Nanobody substitutions against a Runella response regulator

The surface this nanobody covers combines a proline-rich loop near the target's N terminus with a largely hydrophobic patch formed by helices and strands. The target is a LytR/AlgR family response regulator transcription factor from Runella, possibly just one domain of it.

Target sequence: MKVLPPPAWPLRADPSVPIHKIVYFEGASNYTILRFADGTKTVCSKTLKRFEECLPAEEFVRINKTYLIRRDYIQTHLSKSEILLQNGLRLKVARRRKV

Starting nanobody: QVQLQESGGGLVQAGGSLRLSCAASGRTSSIEPYGWFRKAPGKEREFVAAIRTSDGSTYYADSVKGRFAFSRDNAKNTVYLQMNSLKPEDTAVYYCVARVVLFVIAGLKFYSDYWGQGTQVTVSS

Structure prediction before any mutation:
């Protein structure tokens, strides 16, 4: 497999976040939890809606009031109202959402 | 939404020189920085060089310092890697990469990296 892993850039540190490593966003009141492929997280004091507005709909999909999911992190659709993520998490899809 | 096209690879004898080019297209105004990475057979991909688009400062892996020079032509959206005093251990596929800041939320820069297809450099002894 010739997939290019994310290499370390030997540049000075700055407050930056690699979008390619985020697998989903979880809304928690006026905060959003960013969940990364390696299992780590970052908490941001902005709403899930702000992230939804900035991210391309081809890459991320809002499935309900709480979750904004990277499309290719969805392992399978368990039903029209439920999805399974690659980490085993089962999430409900709101009736008005397209996934 | 950045496409990168490398060129300039090839076969060269030890002690020789090559100049790699990387032409960027798409949303190039948000690139910061450009980089070169390389992948040799049996080895993991390693950093070679980077150039900041904001001030032109350059950074090099220790293995190439003094031999490689990274430069940029803003008018052409193209970066160059001048490779001098080439050694057989420089043999690898060389990849151009562009880091793009897509948006800023709560003081955090959210970025993606875009990669070229790679160009082969082979240095014979």
């Amino acid at each position: 497999m010739k997939v290019l892993p994310p290499p370390a850039w030997p540049l000075r540190a700055d407050p930056s976040v690699p979008i390619h490593k985020i697998v989903y966003f979880e809304g928690a009141s006026n905060y959003t939890i960013l969940r990364f492929a390696d299992g780590t997280k970052t908490v941001c004091s902005k709403t899930l809606k702000r992230f939804e507005e900035c991210l391309p709909a081809e890459e991320f999909v809002r499935i309900n009031k709480t979750y904004l999911i990277r499309r290719d992190y969805i392992q399978t659709h368990l039903s029209k109202s439920e999805i399974l993520l690659q980490n085993g998490l089962r999430l409900k899809v709101a009736r008005r959402r397209k996934v | 939404q950045v496409q990168l096209q490398e060129s300039g690879g090839g076969l060269v004898q030890a002690g020789g020189s090559l100049r790699l080019s990387c032409a960027a297209s798409g949303r190039t105004s948000s690139i910061e920085p450009y980089g070169w990475f390389r992948k040799a057979p049996g080895k993991e991909r390693e950093f070679v060089a980077a150039i900041r688009t904001s001030d032109g400062s350059t950074y090099y892996a220790d293995s190439v310092k003094g031999r490689f020079a990274f430069s940029r032509d803003n008018a052409k959206n193209t970066v160059y890697l001048q490779m001098n005093s080439l050694k057989p251990e420089d043999t690898a596929v060389y990849y151009c990469v562009a880091r793009v800041v897509l948006f800023v939320i709560a003081g955090l820069k959210f970025y993606s990296d875009y990669w070229g297809q790679g160009t082969q450099v082979t240095v014979s002894s």

None of these binders has been made or assayed; all structures and outcomes are computed. At the start, the binder's framework and all three complementarity-determining regions (CDRs) gather around target Trp9, Pro10 and Leu11. CDR3 also pairs with the target backbone at Pro15, Val17 and Ile19 and covers the patch around target Phe51. Each mutant is built from, and compared with, the best design so far, called the parent.

Mutant 1. D113E lengthens a CDR3 aspartate that only grazes target Trp9. It leaves the predicted hold on the target about as it is in the parent. Glu113 hydrogen-bonds to Trp9, probably thanks to its extra methylene, but the bond brings no clear benefit, and the substitution is dropped.

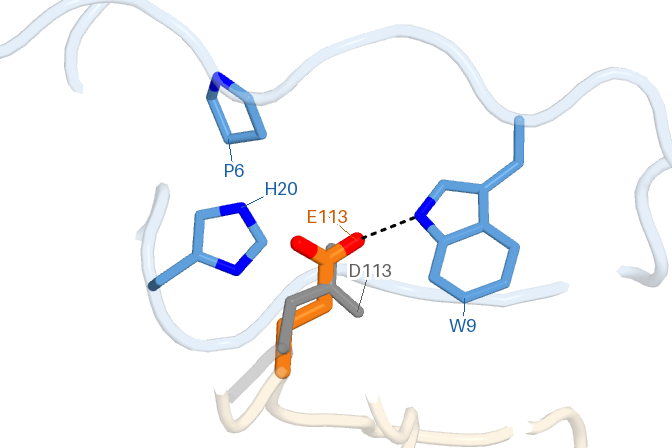
D113E near target Pro6, Trp9 and His20, with the old side chain gray, the new one orange and target residues blue. The close-ups each come from a single predicted structure, whose polar contacts are dashed; the discussion ignores those that don't recur across predictions.

Mutant 2. Y34K replaces a CDR1 tyrosine that hardly reaches target Trp9. The model suggests this may render the binder about as potent at binding as the parent. Lys34 lies against Trp9, while neighboring binder Pro33 loses target Leu11. The gains and losses may cancel, and the parent stays.

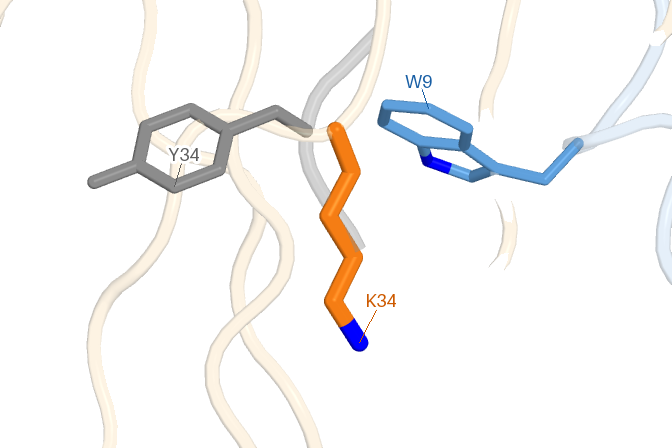
Y34K beside target Trp9.

Mutant 3. Let's talk about A50F/F110R. In CDR2, Ala50 touches target Trp9, while Phe110 in CDR3 sits among target Val17, Ile19, Ile22, Leu34 and Phe51. The pair is predicted to hurt binding severely and is discarded. No reliable bound arrangement emerges, so there are no new contacts to inspect. Burying a charge among hydrophobic residues is costly, and a ring in place of alanine could crowd Trp9; either or both may be responsible.

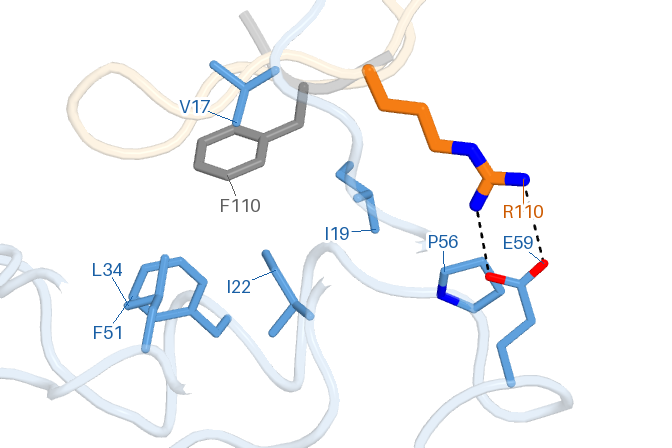
F110R with target Val17, Ile19, Ile22, Leu34 and Phe51.

Mutant 4. L108K puts lysine in place of a CDR3 leucine that rests on target Pro15 and Val17. With it, the modelled hold on the target tightens. Lys108 only brushes those residues, and the binder shifts. Its Ile105 trades target Lys46 for Leu34 and Cys44, and its Phe110 trades target Ile19 and Leu34 for Phe36. The benefit may come from this reseating of CDR3 against the strands more than from any contact of the lysine. This mutant becomes the parent.

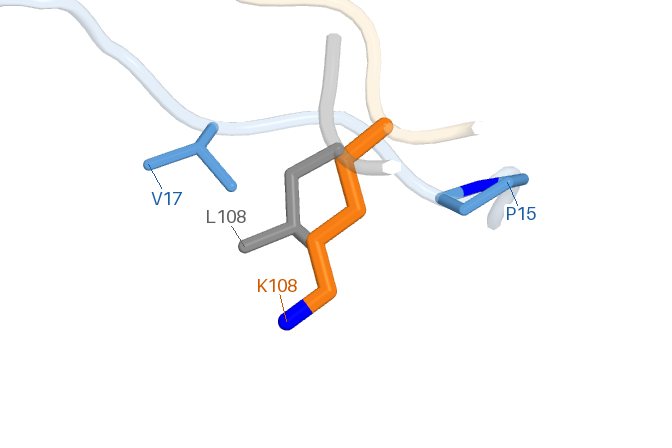
L108K near target Pro15 and Val17, with the old binder laid onto the new pose.

Mutant 5. R99M/F103R changes two CDR3 residues: Arg99 lies against target Trp9, and Phe103 nestles among target Ile19, Ile22, Phe25, Phe51, Cys54 and Leu55. The pair leaves the computed hold far looser than the parent's and is dropped. The binder can no longer be placed with confidence. Arginine in such an oily pocket is a likely cause, although the loss of Arg99 cannot be judged separately.

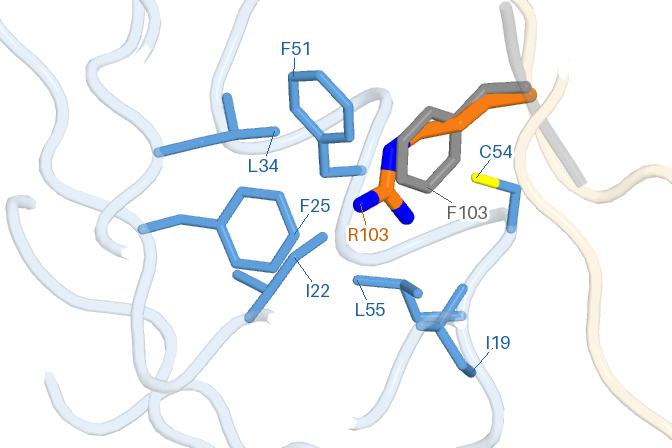
F103R laid onto the earlier design's pose, among target Ile19, Ile22, Phe25, Phe51, Cys54 and Leu55.

Mutant 6. Y59L replaces a CDR2 tyrosine that leans on target Leu11. By prediction, it may leave the binder about as potent at binding as the parent. Leu59 touches target Pro10 instead, and binder Asp113 gains a hydrogen bond to target Trp9. One nonpolar contact seems to stand in for another, and Tyr59 is retained.

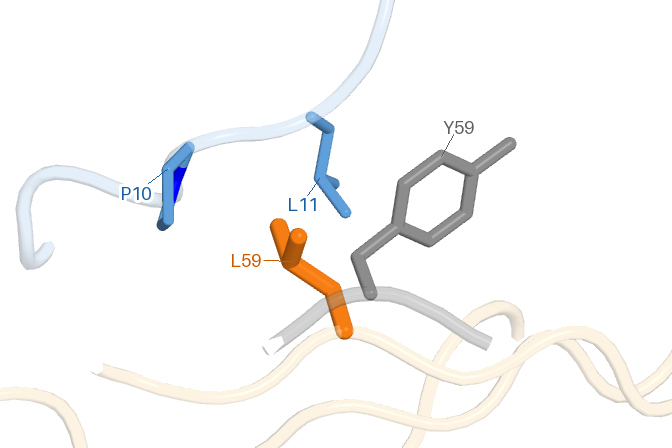
Y59L beside target Pro10 and Leu11.

Mutant 7. Consider I105L/D113Y, both in CDR3, where Ile105 contacts target Leu34, Cys44 and Phe51, and Asp113 skims target Trp9. The pair makes little difference to predicted binding. Leu105 sits on target Thr42 and Cys44, while Tyr113 both presses against Trp9 and hydrogen-bonds to it. Binder Arg99 leaves Trp9 and forms a salt bridge with target Asp14. Better contact at one site may offset poorer burial at the other; neither substitution is kept.

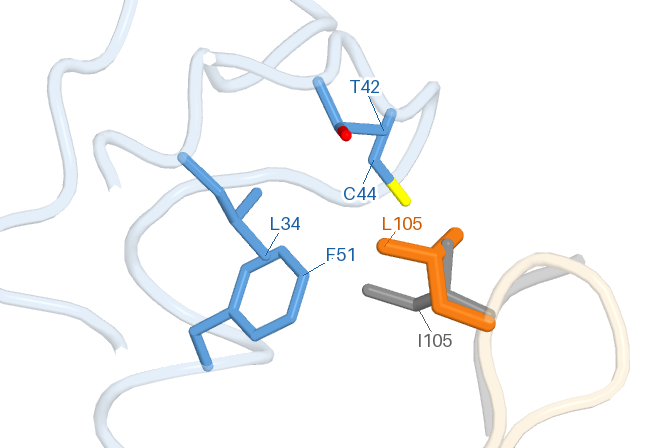
I105L with target Leu34, Thr42, Cys44 and Phe51.

Mutant 8. P33Y/D113S replaces the CDR1 proline that touches target Trp9 and Leu11, along with the CDR3 aspartate at the fringe of Trp9. With this pair, the predicted hold tightens. Tyr33 keeps both of proline's partners, perhaps covering them more fully, and Ser113 hydrogen-bonds to Trp9. Binder Glu32 gains a hydrogen bond to target Ser16, binder Arg45 reaches target Pro7, and binder Arg99 forms a salt bridge with target Asp14, although binder Lys109 loses its backbone bond to target Pro15. This comparison cannot divide the credit. Both substitutions join L108K in the new parent.

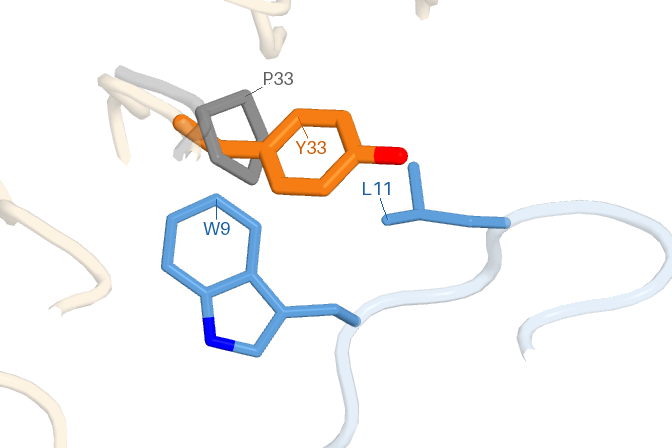
P33Y beside target Trp9 and Leu11.

Mutant 9. A50V/S112K alters the CDR2 alanine against target Trp9 and a CDR3 serine that touches target Ile19 and hydrogen-bonds to target Glu59. The pair leaves the expected hold much like the parent's. Val50 adds target Leu11, and Lys112 adds target Pro56 and a salt bridge to Glu59. However, binder Glu32, Phe37 and Arg45 lose contacts with the N-terminal loop, which may cancel the gains. The parent stands.

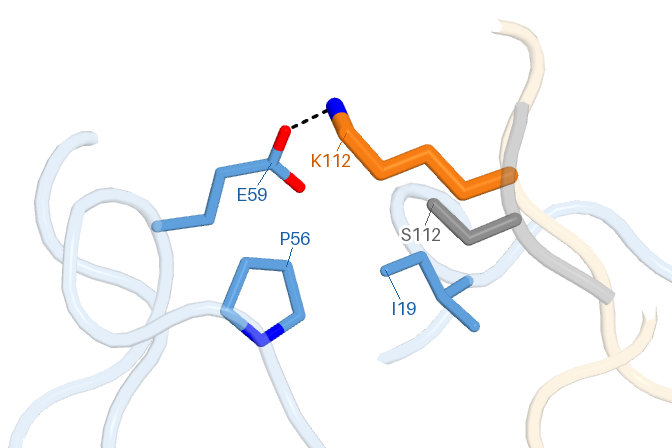
S112K with target Ile19, Pro56 and Glu59.

Mutant 10. Y33P restores the original proline where tyrosine covers target Trp9 and Leu11. In the model, this may render the binder less potent at binding than the parent. Proline still touches both residues, but binder Glu32 loses its bond to target Ser16, and binder Arg45 loses target Pro7. Because Ser113 stays in place, this isolates a contribution from Tyr33, perhaps through its larger surface or the way it positions CDR1. Tyrosine is kept.

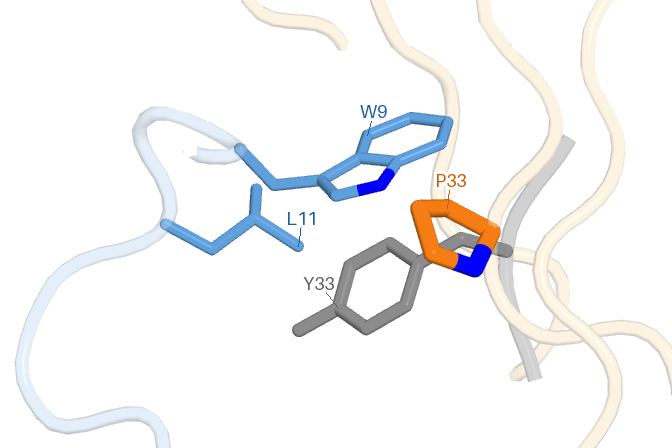
Y33P beside target Trp9 and Leu11.

Mutant 11. Take V104I, which enlarges a CDR3 valine in only marginal contact with target Lys46. It doesn't appreciably change predicted binding. Ile104 is just as peripheral, so the extra carbon probably has nothing to fill. Binder Arg99 takes over from binder Glu32 in bonding to target Ser16, and the parent remains.

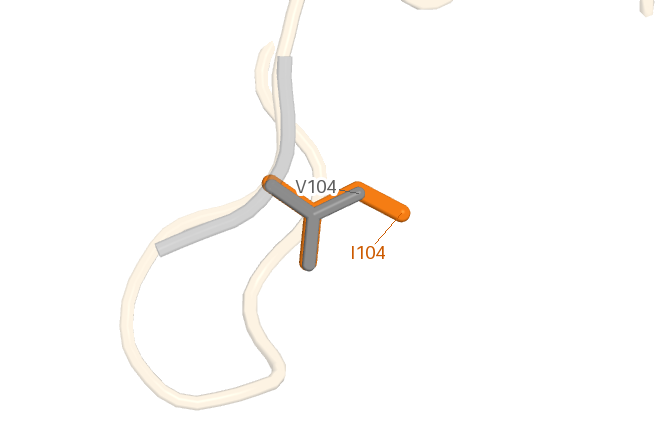
V104I, with no target residue close enough to be drawn.

Mutant 12. Y33W/S113T enlarges both the CDR1 ring on target Trp9 and Leu11 and the CDR3 serine that hydrogen-bonds to Trp9. With these substitutions, the computed hold loosens. Trp33 keeps both partners, but Thr113 loses the hydrogen bond and only skirts target Pro6 and Trp9. Binder Glu32 also lets go of target Ser16. The indole may be too bulky, or threonine's methyl may misdirect its hydroxyl. Neither is carried forward.

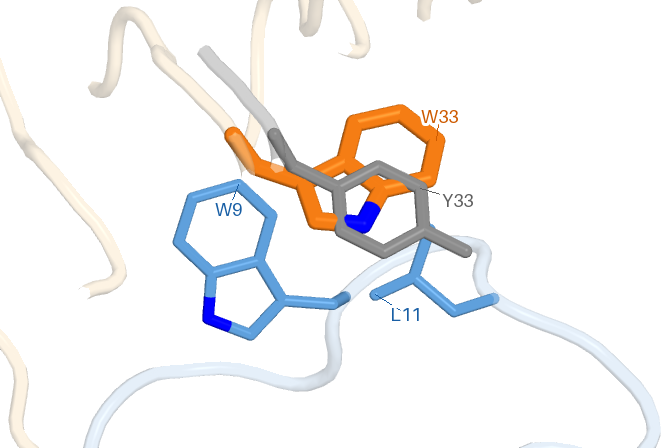
Y33W beside target Trp9 and Leu11.

Mutant 13. Y33Q puts a polar amide where the CDR1 tyrosine meets target Trp9 and Leu11. It leaves the predicted hold far looser than the parent's and is discarded. Gln33 keeps Trp9 but loses Leu11; binder Glu32 also loses target Ser16, and binder Lys108 loses target Val17. An amide is probably a poor partner for leucine's hydrocarbon surface.

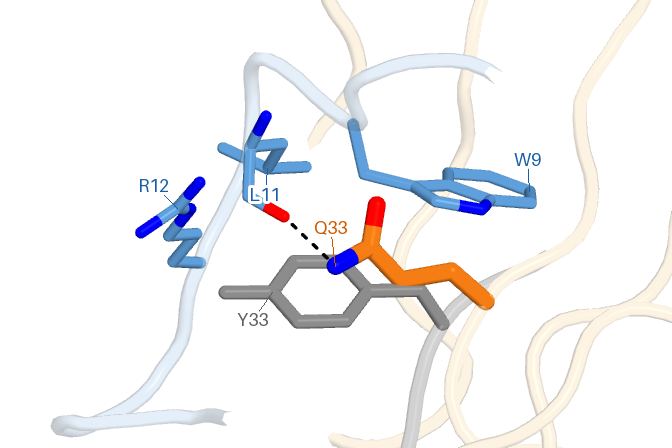
Y33Q with target Trp9, Leu11 and Arg12.

Mutant 14. Y33I exchanges the same tyrosine, on target Trp9 and Leu11, for a branched aliphatic residue. This may render the binder about equal to the parent in predicted binding potency. Ile33 holds both partners, and binder Glu32 keeps its bond to target Ser16. Position 33 therefore seems to need sufficient hydrophobic surface more than a ring or hydroxyl. With no clear gain, Tyr33 stays.

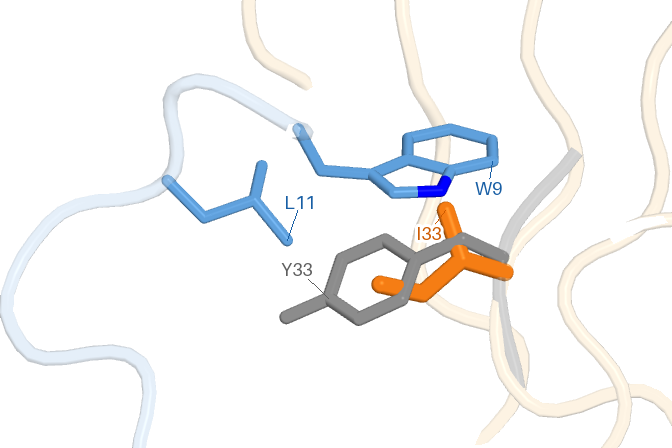
Y33I beside target Trp9 and Leu11.

Mutant 15. Let's look at V97I/F103Y in CDR3. Val97 touches target Trp9, and Phe103 sits among target Ile19, Ile22, Phe25, Phe51 and Cys54. The pair is predicted to hurt binding greatly. Ile97 still meets Trp9, but Tyr103 keeps only Ile19 and now lies against target Leu55 and Pro56. The binder shifts, bringing its Glu32 near the like charge of target Asp14. The pocket plausibly resists burying a hydroxyl, though Ile97 may contribute too. Both are dropped.

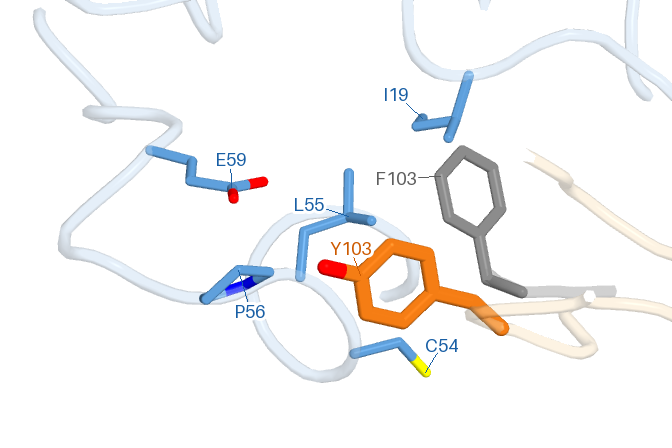
F103Y with target Ile19, Cys54, Leu55, Pro56 and Glu59, the old binder laid onto the new pose.

Mutant 16. Y33P/V104E replaces the CDR1 tyrosine on target Trp9 and Leu11 and the CDR3 valine that scarcely reaches target Lys46. With this pair, the modelled hold loosens. Pro33 keeps both partners, and Glu104 forms no salt bridge with Lys46. Binder Glu32 loses target Ser16, and binder Phe103 loses target Cys54. Proline alone is already unfavorable, so the glutamate need not be to blame. The parent is retained.

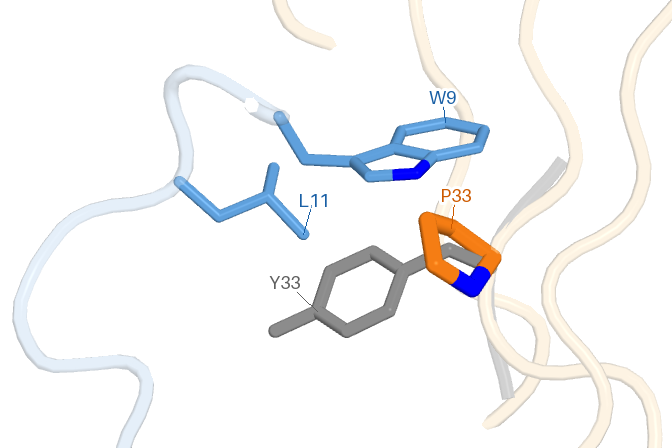
Y33P with target Trp9 and Leu11.

The best design overall is mutant 8, which carries P33Y/L108K/D113S and is predicted to bind far better than the starting nanobody.

Final sequence: QVQLQESGGGLVQAGGSLRLSCAASGRTSSIEYYGWFRKAPGKEREFVAAIRTSDGSTYYADSVKGRFAFSRDNAKNTVYLQMNSLKPEDTAVYYCVARVVLFVIAGKKFYSSYWGQGTQVTVSS

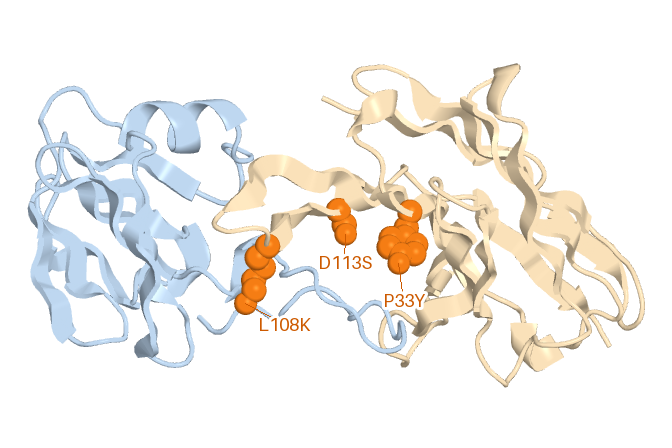
The whole final complex, with the target pale blue, the binder pale orange and side chains that differ from the start as orange spheres.

The predictions favor a binder that covers the hydrophobic patch with nonpolar CDR3 side chains. Binder Phe103 fills the pocket around target Ile19, Phe25 and Phe51, binder Ile105 covers target Leu34 and Cys44, and binder Phe110 meets target Val17, Ile22 and Phe36. Binder Lys109 and Tyr111 anchor the loop through backbone hydrogen bonds, and lysine is preferred to leucine at 108, apparently because CDR3 seats differently.

Around target Trp9 and Leu11, the predictions favor tyrosine or isoleucine at binder position 33, supported by binder Phe37, Val97, Arg99 and a small residue at 50. Serine at 113 is compatible with this arrangement, though its own benefit is unproven. Binder positions 34, 59, 104 and 112 tolerate some change, and an added hydrogen bond or salt bridge does not by itself promise a gain.

The clearest things to avoid are glutamine and proline at binder position 33. Tryptophan there, threonine at 113 and phenylalanine at 50 are suspect, but appear only in double mutants. With the same caveat, the predictions argue against a charge at 103 or 110, or even a hydroxyl at 103, and favor keeping both as phenylalanine.